Changing a nanobody against a Xenorhabdus carrier domain-containing protein

The target is a carrier domain-containing protein from Xenorhabdus, possibly a single domain of it.

Target sequence: MENNIQAKILTIWEEVIGSSNVEPSALFLEQGANSLHLIKLASLVSKAFNIHVSSVDVFTAGNVQKLVEQLTNKHTQ

Starting nanobody, numbered sequentially along the chain: QVQLQESGGGLVQPGGSLRLSCAASGDLKSVLSIGWYRQAPGHQRELVAVKIGDGDTKYTESVKGRFTISRDNARKMVYLQMNSLKPEDTAVYYCNAIKAVDYGGPDYLEFYWGQGTQVTVSS

In silico complex, binder last:
């Protein structure tokens, strides 16, 4: 379940940031993320999983791996 | 709404040290992080160090063990202590703040930047 979720979110992120083969543990900010990138990721993840994820949630998670952990370890935020 | 002013840059020999300072002012409520980026000629601006909230600190791999970010909340200052400097550290260093803002719609993040301070490590 988490591996499927991580793969889906990672695919979304790679499209948003315009990179491939991104490590799930790589920081969004190290990849050159700006506010638009983080808002877009939050919006697309929210839509894909029918949940509420804010750009602040994405930012505080810091990378895809942590975002997935937060989504799977909590009911929703 | 956030103003950032760096100081402490200069010329230093390899192996030397510098301490950069960043004074923050303006509306600092809802600031999520303060940190440092750098930009060398011909390169994109890159993250150096970021302090998220009161505890979480992240460093880019190339500076781990050599650079230390610290914060004086009472004085609204952020510092970057740079030790064991290498020619590869030559860049303009920017103080950065990231603030959450609510414009009545989807949440939004604003990035604020200082003017930059030059650090030159001569070989």
């Amino acid at each position: 379940m988490e591996n499927n979720i991580q793969a889906k979110i990672l695919t979304i992120w790679e499209e948003v940031i315009g990179s491939s083969n991104v490590e799930p543990s790589a920081l969004f900010l190290e990849q050159g993320a700006n506010s638009l990138h983080l808002i877009k990721l939050a919006s697309l993840v929210s839509k894909a999983f029918n949940i509420h994820v804010s750009s602040v949630d994405v930012f505080t998670a810091g990378n895809v791996q942590k975002l997935v952990e937060q989504l799977t370890n909590k009911h929703t935020q | 709404q956030v103003q950032l002013q760096e100081s402490g840059g200069g010329l230093v020999q390899p192996g030397g040290s510098l301490r950069l300072s960043c004074a923050a002012s303006g509306d600092l409520k809802s600031v999520l992080s303060i940190g440092w980026y750098r930009q060398a000629p011909g390169h994109q601006r890159e993250l150096v160090a970021v302090k998220i909230g009161d505890g979480d600190t992240k460093y880019t791999e190339s500076v781990k063990g050599r650079f230390t970010i610290s914060r004086d909340n009472a004085r609204k200052m952020v510092y970057l202590q740079m030790n064991s400097l290498k020619p590869e550290d030559t860049a303009v260093y920017y103080c950065n703040a990231i603030k959450a803002v609510d414009y009545g719609g989807p949440d939004y993040l604003e990035f604020y930047w200082g003017q930059g301070t030059q650090v030159t490590v001569s070989s």

Every structure and every effect on binding described here is computed, not measured.

1. Binder Ser33, in CDR1, rests against target Phe59, while Phe111, in CDR3, lies on target Leu29, Asn34 and Ser35. What happens with Ser33Tyr and Phe111Arg together? Prediction: The calculation disfavors the pair and finds no reliable docking. A charge may suit the surface of Leu29 poorly, or tyrosine may crowd Phe59, but the effects cannot be separated.

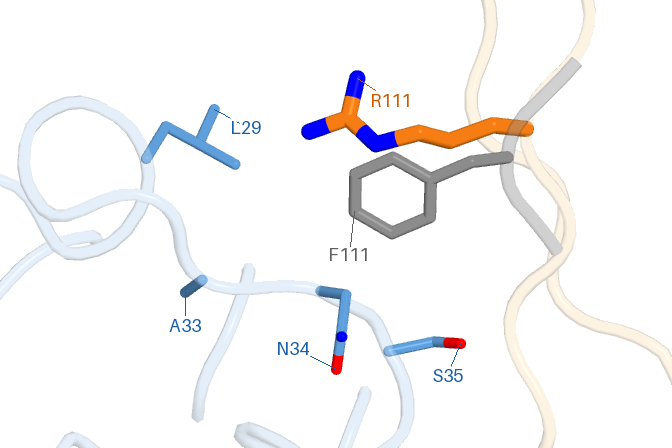
Phe111Arg is shown with target Leu29, Ala33, Asn34 and Ser35, with the old side chain gray, the new one orange and target residues blue. The close-ups each come from a single predicted structure, whose polar contacts are dashed; some don't hold up in repeat predictions, and the text doesn't count them.

2. Leu109, in the binder's CDR3, contacts target Leu38, Ser55, Val56 and Phe59. How does Leu109Ala fare? Prediction: The calculation is essentially indifferent, so the starting design stays. Alanine still touches Val56, and its backbone hydrogen-bonds to Ser55. Binder Pro106 and Asp107 gain contact with target His52 and Val56, respectively, perhaps offsetting the lost hydrophobic surface.

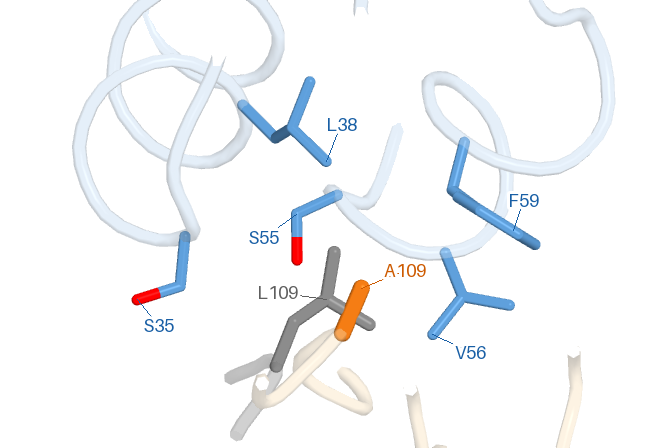
Leu109Ala appears with target Ser35, Leu38, Ser55, Val56 and Phe59.

3. Neither Pro106 nor Glu110, both in the binder's CDR3, has a lasting contact with the target. What comes of Pro106Glu with Glu110Ile? Prediction: The pair is favored and becomes the running best. Glu106 only grazes target His52, Ile110 has no consistent partner, and binder Asp107 now leans on target Val56. These contacts explain little, though replacing a rigid proline might let the loop settle differently.

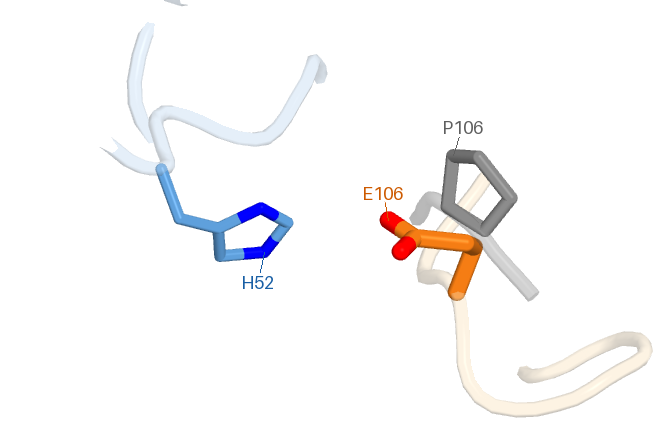
Pro106Glu is drawn near target His52, with the old binder laid onto the new pose.

4. Binder Leu32, in CDR1, and Ile98, in CDR3, both touch target Phe59. Ile98 also meets target Leu29, as does binder Phe111. What is the effect of Leu32Phe, Ile98Asn and Phe111Gln? Prediction: The set is strongly disfavored, and the model cannot place the binder with confidence. Two polar amides replace hydrophobic side chains, which probably leaves Leu29 and Phe59 poorly covered, although the added bulk at 32 could also contribute.

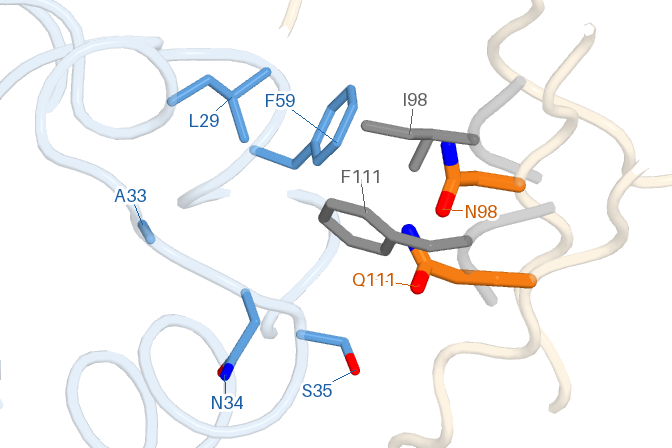
Phe111Gln and Ile98Asn are shown with target Leu29, Ala33, Asn34, Ser35 and Phe59.

5. Binder Asp107 hydrogen-bonds through backbone to target Ser55 and rests on target Val56. Where does Asp107Gly leave the design? Prediction: It is neither favored nor disfavored, and is not kept. Glycine merely brushes target Ser54, Ser55 and Val56, while binder Glu106 gains a hydrogen bond to target His52. The aspartate seems dispensable, perhaps because its neighbor compensates.

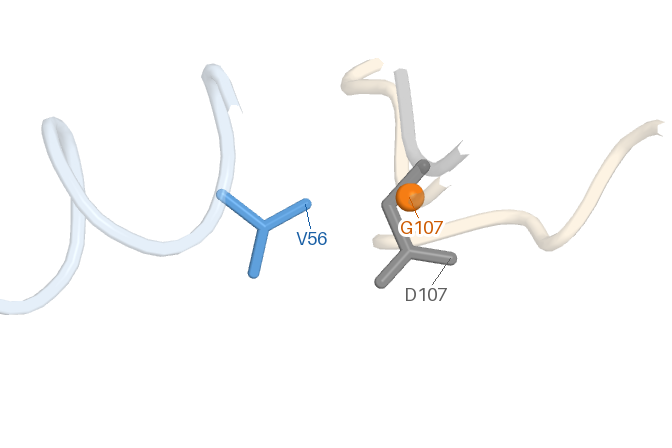
Asp107Gly is seen beside target Val56.

6. Binder Ile98 lies against target Leu29 and Phe59. What does Ile98Val, the removal of one carbon, do? Prediction: The calculation favors it, making this the running best. Valine keeps the contact with Phe59, while binder Val50, in CDR2, now reaches Leu29. A smaller hydrophobic side chain may allow the two surfaces to sit together more comfortably.

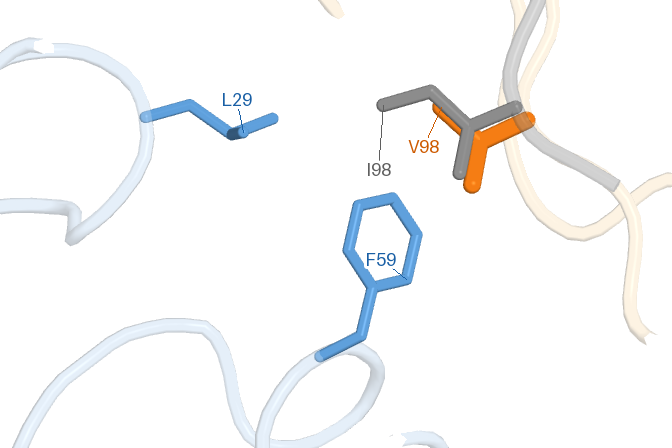
Ile98Val is shown with target Leu29 and Phe59.

7. In the binder's CDR2, Ile52 touches target Phe59 and Lys58 touches target Leu27. Binder Val98 also sits on Phe59. How do Ile52Gln, Lys58Trp and Val98Leu perform together? Prediction: They are heavily disfavored. Gln52 hydrogen-bonds to the backbone of Phe59, Trp58 spans target Leu27 and Glu30, and Leu98 stays on Phe59. However, binder Val50 loses target Leu29 and binder Leu109 loses Phe59. The new contacts apparently fail to repay the disturbed hydrophobic packing.

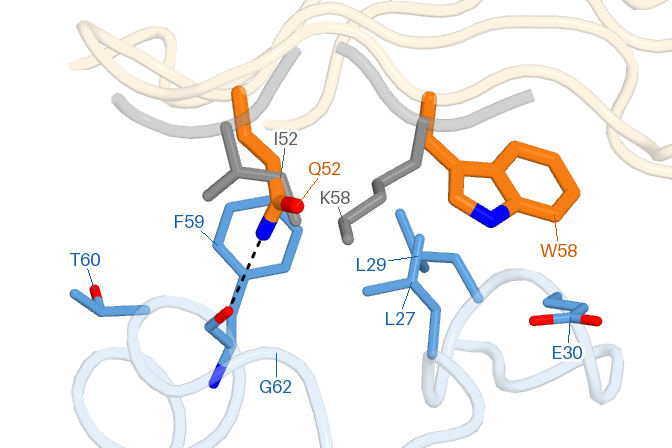
Ile52Gln and Lys58Trp appear with target Leu27, Leu29, Glu30, Phe59, Thr60 and Gly62.

8. Binder Val98 has target Phe59 as its partner. What follows from putting an aromatic ring there with Val98Tyr? Prediction: The change is disfavored by the calculation. Tyrosine reaches both Phe59 and target Leu29, and target Leu38 passes from binder Leu109 to binder Phe111. Since valine also outdoes isoleucine, the likely lesson is that this position has limited room.

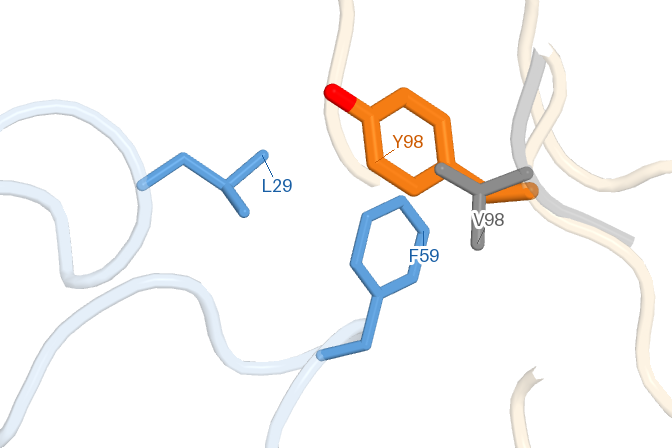
Val98Tyr is drawn with target Leu29 and Phe59.

9. Binder Lys58 touches target Leu27, Asp107 touches target Val56, and Leu109 covers target Leu38, Ser55, Val56 and Phe59. What about Lys58Arg, Asp107Lys and Leu109Ala at once? Prediction: The trio is favored and takes over as the running best. Arg58 stays on Leu27, Lys107 skims the target, and binder Ile52 leaves Phe59. Ala109 retains Val56 and Phe59, with backbone hydrogen bonds to target Ser35 and Ser55. Binder Phe111 gains Leu38 and its own backbone hydrogen bond to Ser35. CDR3 may be sitting closer, but Leu109Ala alone was neutral earlier, so no single change earns the credit.

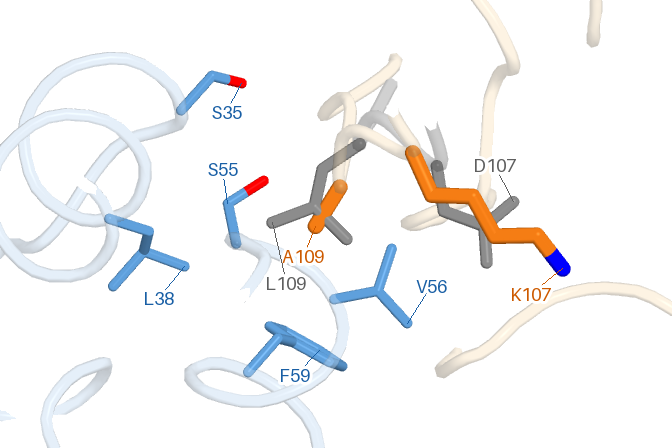
Leu109Ala and Asp107Lys are shown with target Ser35, Leu38, Ser55, Val56 and Phe59.

10. Gly55, in the binder's CDR2, has no regular partner on the target. How is Gly55Thr received? Prediction: The calculation shows no real preference, and glycine stays. Threonine finds no partner either, which probably explains the result. Leu47, in the binder's framework, loses touch with target Leu29 and Glu30 at no evident cost.

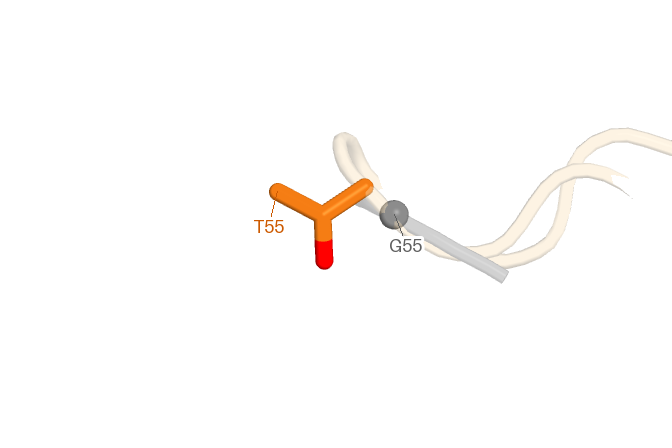
Gly55Thr is shown, with no target residue near enough to draw.

11. Binder Tyr59, in CDR2, grazes target Glu30, and Val98 rests on target Phe59. Binder Phe111 now contacts target Leu29, Asn34, Ser35, Leu38 and Phe59. What do Tyr59Ala, Val98Leu and Phe111Asn bring? Prediction: The calculation strongly disfavors them and yields no trustworthy complex. Losing the broadly engaged ring at 111 is a plausible cause, though position 98 also grows and Tyr59 is cut back.

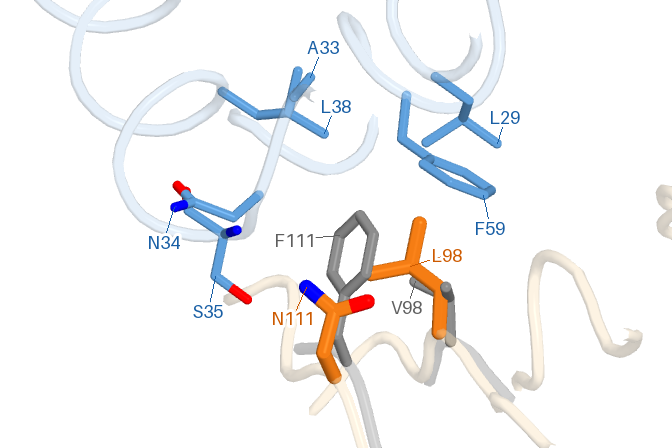
Phe111Asn and Val98Leu appear with target Leu29, Ala33, Asn34, Ser35, Leu38 and Phe59, with the variant laid onto the earlier design's pose.

12. Binder Ile110 makes only glancing contact with target Ser35. What is the result of Ile110Phe? Prediction: It is disfavored, and isoleucine remains. Phenylalanine touches Ser35 just as lightly, so the contacts do not account for the difference. An effect on the shape of CDR3 is one possibility.

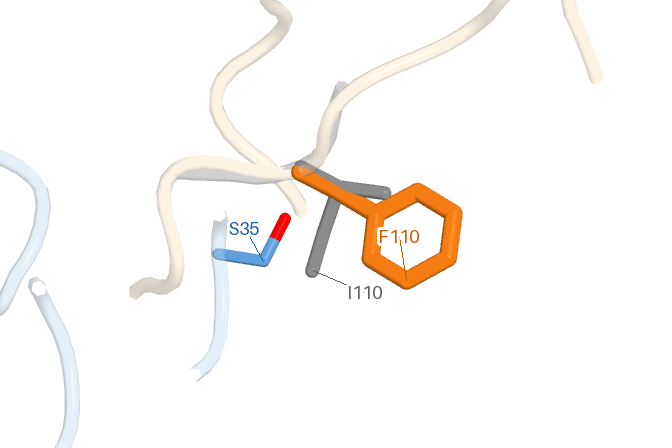
Ile110Phe is seen beside target Ser35.

13. Binder Ser33 sits against target Phe59, Arg58 against target Leu27, and Ile110 at the edge of target Ser35. How do Ser33Lys, Arg58Ile and Ile110Tyr turn out? Prediction: This combination is sharply disfavored, with no dependable binding geometry. A long, charged lysine may fit badly beside Phe59. An aromatic ring at 110 was also disfavored on its own, so the cause may be shared.

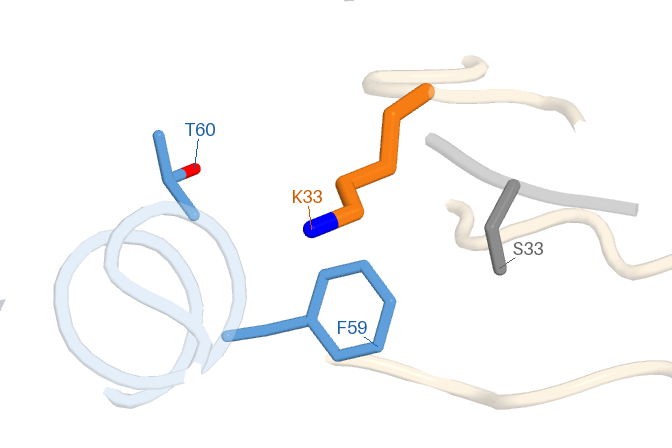
Ser33Lys is drawn with target Phe59 and Thr60.

14. Binder Tyr59 lightly touches target Glu30, and binder Val98 lies on target Phe59. What happens when Tyr59Lys and Val98Arg add two positive charges? Prediction: The pair is disfavored by a wide margin, and the binder's placement becomes uncertain. Lysine could in principle pair with Glu30, but arginine probably brings too much bulk and charge to a tight, nonpolar spot. Neither change is tested alone.

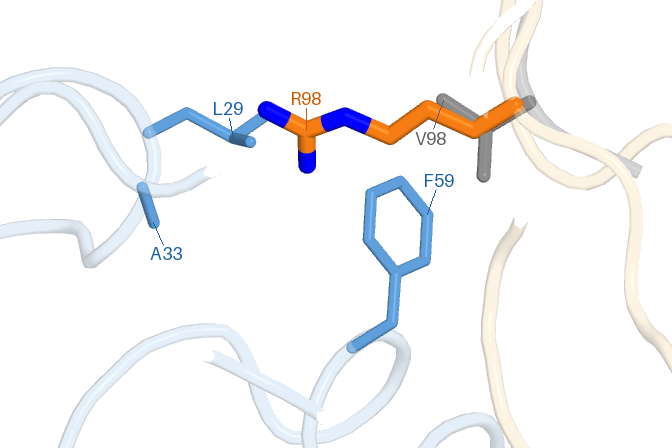
Val98Arg is shown with target Leu29, Ala33 and Phe59, with the variant laid onto the earlier design's pose.

15. Binder Leu32 contacts target Val56 and Phe59. In CDR3, Lys107 brushes target Ser54, Ser55 and Val56, and Tyr108 rests on target Ile39. How does the more hydrophobic set Leu32Phe, Lys107Ile and Tyr108Trp do? Prediction: The calculation weighs heavily against it and settles on no convincing arrangement. The larger rings may crowd the interface. Both trials containing Leu32Phe fare badly, but neither isolates it.

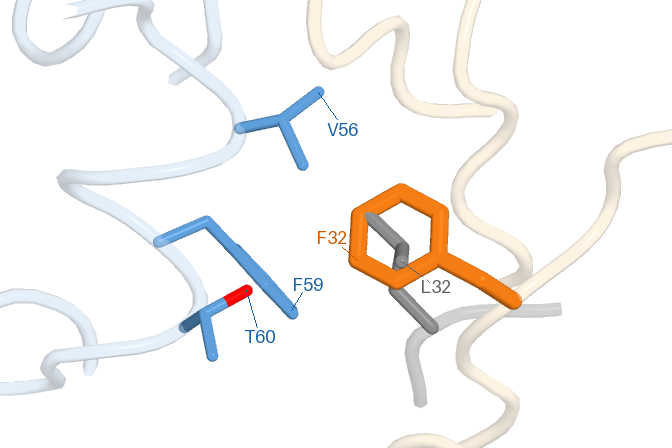
Leu32Phe appears with target Val56, Phe59 and Thr60.

16. Binder Val50 touches target Leu29, and Tyr108 touches target Ile39. What do Val50Arg and Tyr108Asn do to these pairings? Prediction: The changes are strongly disfavored. Both new residues keep their partners, but binder Leu47 loses target Leu29 and Glu30, and binder Glu106 loses its hydrogen bond to target His52. Charged or polar groups probably make poor cover for leucine and isoleucine, even when contact persists.

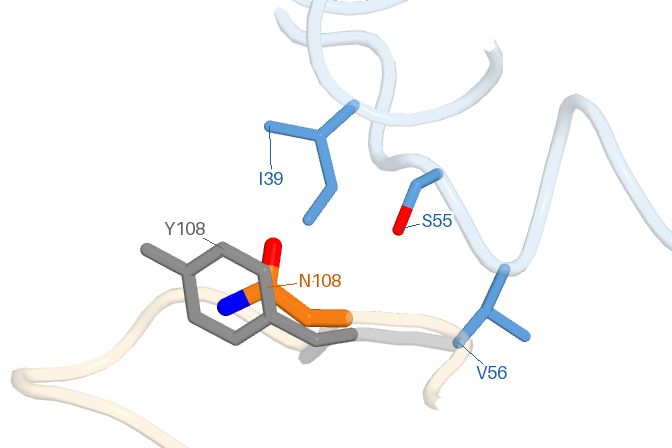
Tyr108Asn is shown with target Ile39, Ser55 and Val56.

17. In the binder's CDR2, Val50 meets target Leu29, Arg58 meets target Leu27, and Tyr59 grazes target Glu30. What is the verdict on Val50Lys, Arg58Gln and Tyr59Asp? Prediction: They are disfavored, and by a lot. Lys50 only skims target Leu29 and Phe59, Gln58 and Asp59 hold no lasting contacts, and binder Leu47 loses Leu29. This side of the interface seems to loosen, perhaps partly because Asp59 and Glu30 repel each other.

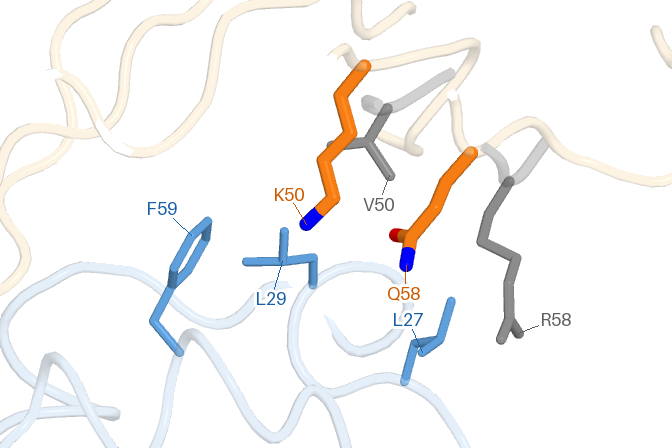
Val50Lys and Arg58Gln are drawn with target Leu27, Leu29 and Phe59.

18. Binder Val31, in CDR1, and Lys99 and Tyr103, in CDR3, have no consistent contact with the target. How do Val31Ala, Lys99Leu and Tyr103Leu compare with the running best? Prediction: The calculation favors them, and all three are carried forward. None of the new residues engages the target steadily, but binder Phe111 gains target Ala33 while binder Val50 loses target Leu29. Any benefit is presumably indirect, perhaps through loop shape.

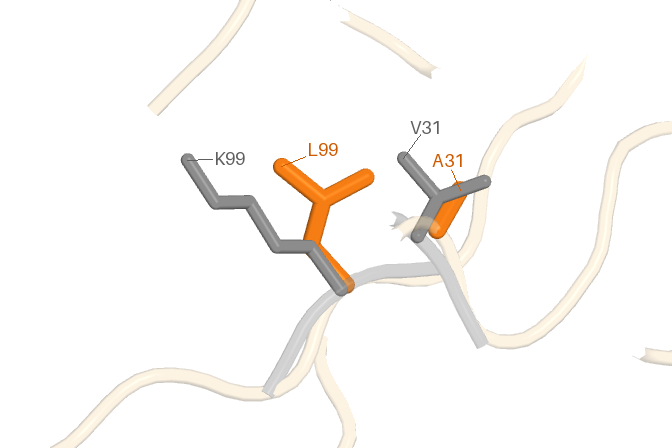
Val31Ala and Lys99Leu are shown, with no target residue close enough to include.

19. Binder Ala109 touches target Val56 and Phe59, and its backbone hydrogen-bonds to target Ser55. What does Ala109Val achieve? Prediction: Valine is disfavored, so alanine stays. Val109 keeps those contacts and adds a backbone hydrogen bond to target Ser35, but binder Phe111 loses target Ala33 and Phe59. Leucine matched alanine earlier, so size alone is an unlikely explanation. Valine's branching next to the backbone may nudge Phe111 out of place.

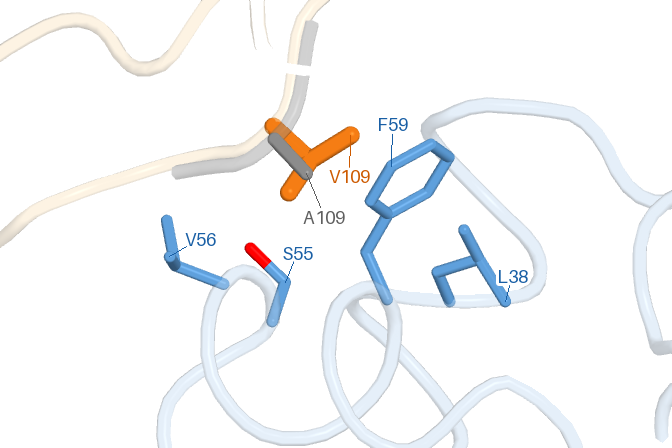
Ala109Val appears with target Leu38, Ser55, Val56 and Phe59.

The best design overall comes from trial 18. It carries Val31Ala, Lys58Arg, Ile98Val, Lys99Leu, Tyr103Leu, Pro106Glu, Asp107Lys, Leu109Ala and Glu110Ile. The calculation favors it strongly over the start and models its interface with confidence.

Final sequence: QVQLQESGGGLVQPGGSLRLSCAASGDLKSALSIGWYRQAPGHQRELVAVKIGDGDTRYTESVKGRFTISRDNARKMVYLQMNSLKPEDTAVYYCNAVLAVDLGGEKYAIFYWGQGTQVTVSS

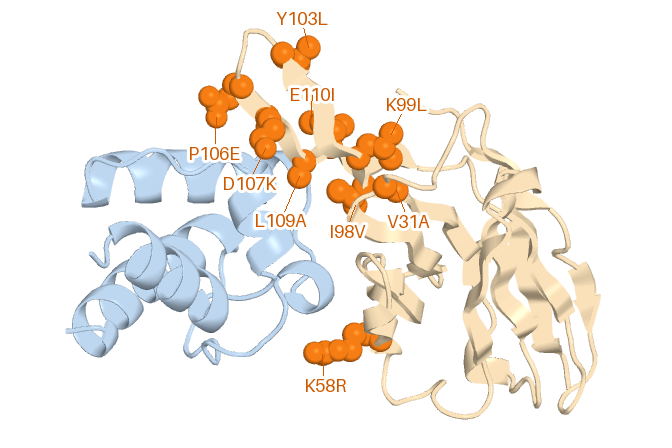
The whole final complex is shown with the target pale blue, the binder pale orange and the side chains that differ from the start as orange spheres.

What, then, does this target want from a binder? The predictions favor close, largely nonpolar cover for target Phe59 and its neighbors Leu29, Leu38 and Val56. Binder Leu32, Ser33, Val98, Ala109 and Phe111 surround Phe59, and Phe111 also spans target Leu29, Ala33, Asn34, Ser35 and Leu38. They point to a small hydrophobic residue at 98, alanine over valine at 109, and keeping leucine at 32, serine at 33 and the ring at 111, although those last three are only changed in combinations.

Backbone hydrogen bonds tie binder Ala109 to target Ser55 and binder Phe111 to target Ser35. Around this center, binder Leu47 meets target Leu29, Arg58 meets target Leu27, Tyr108 covers target Ile39, and Glu106 hydrogen-bonds to target His52. Binder position 107 appears tolerant.

The predictions weigh against tyrosine at binder position 98 and phenylalanine at 110, each tested alone. They also disfavor every combination that puts a charge or an amide at 50, 98 or 111. Throughout, they favor a snug fit around the target's hydrophobic patch over simply adding bulk or contacts.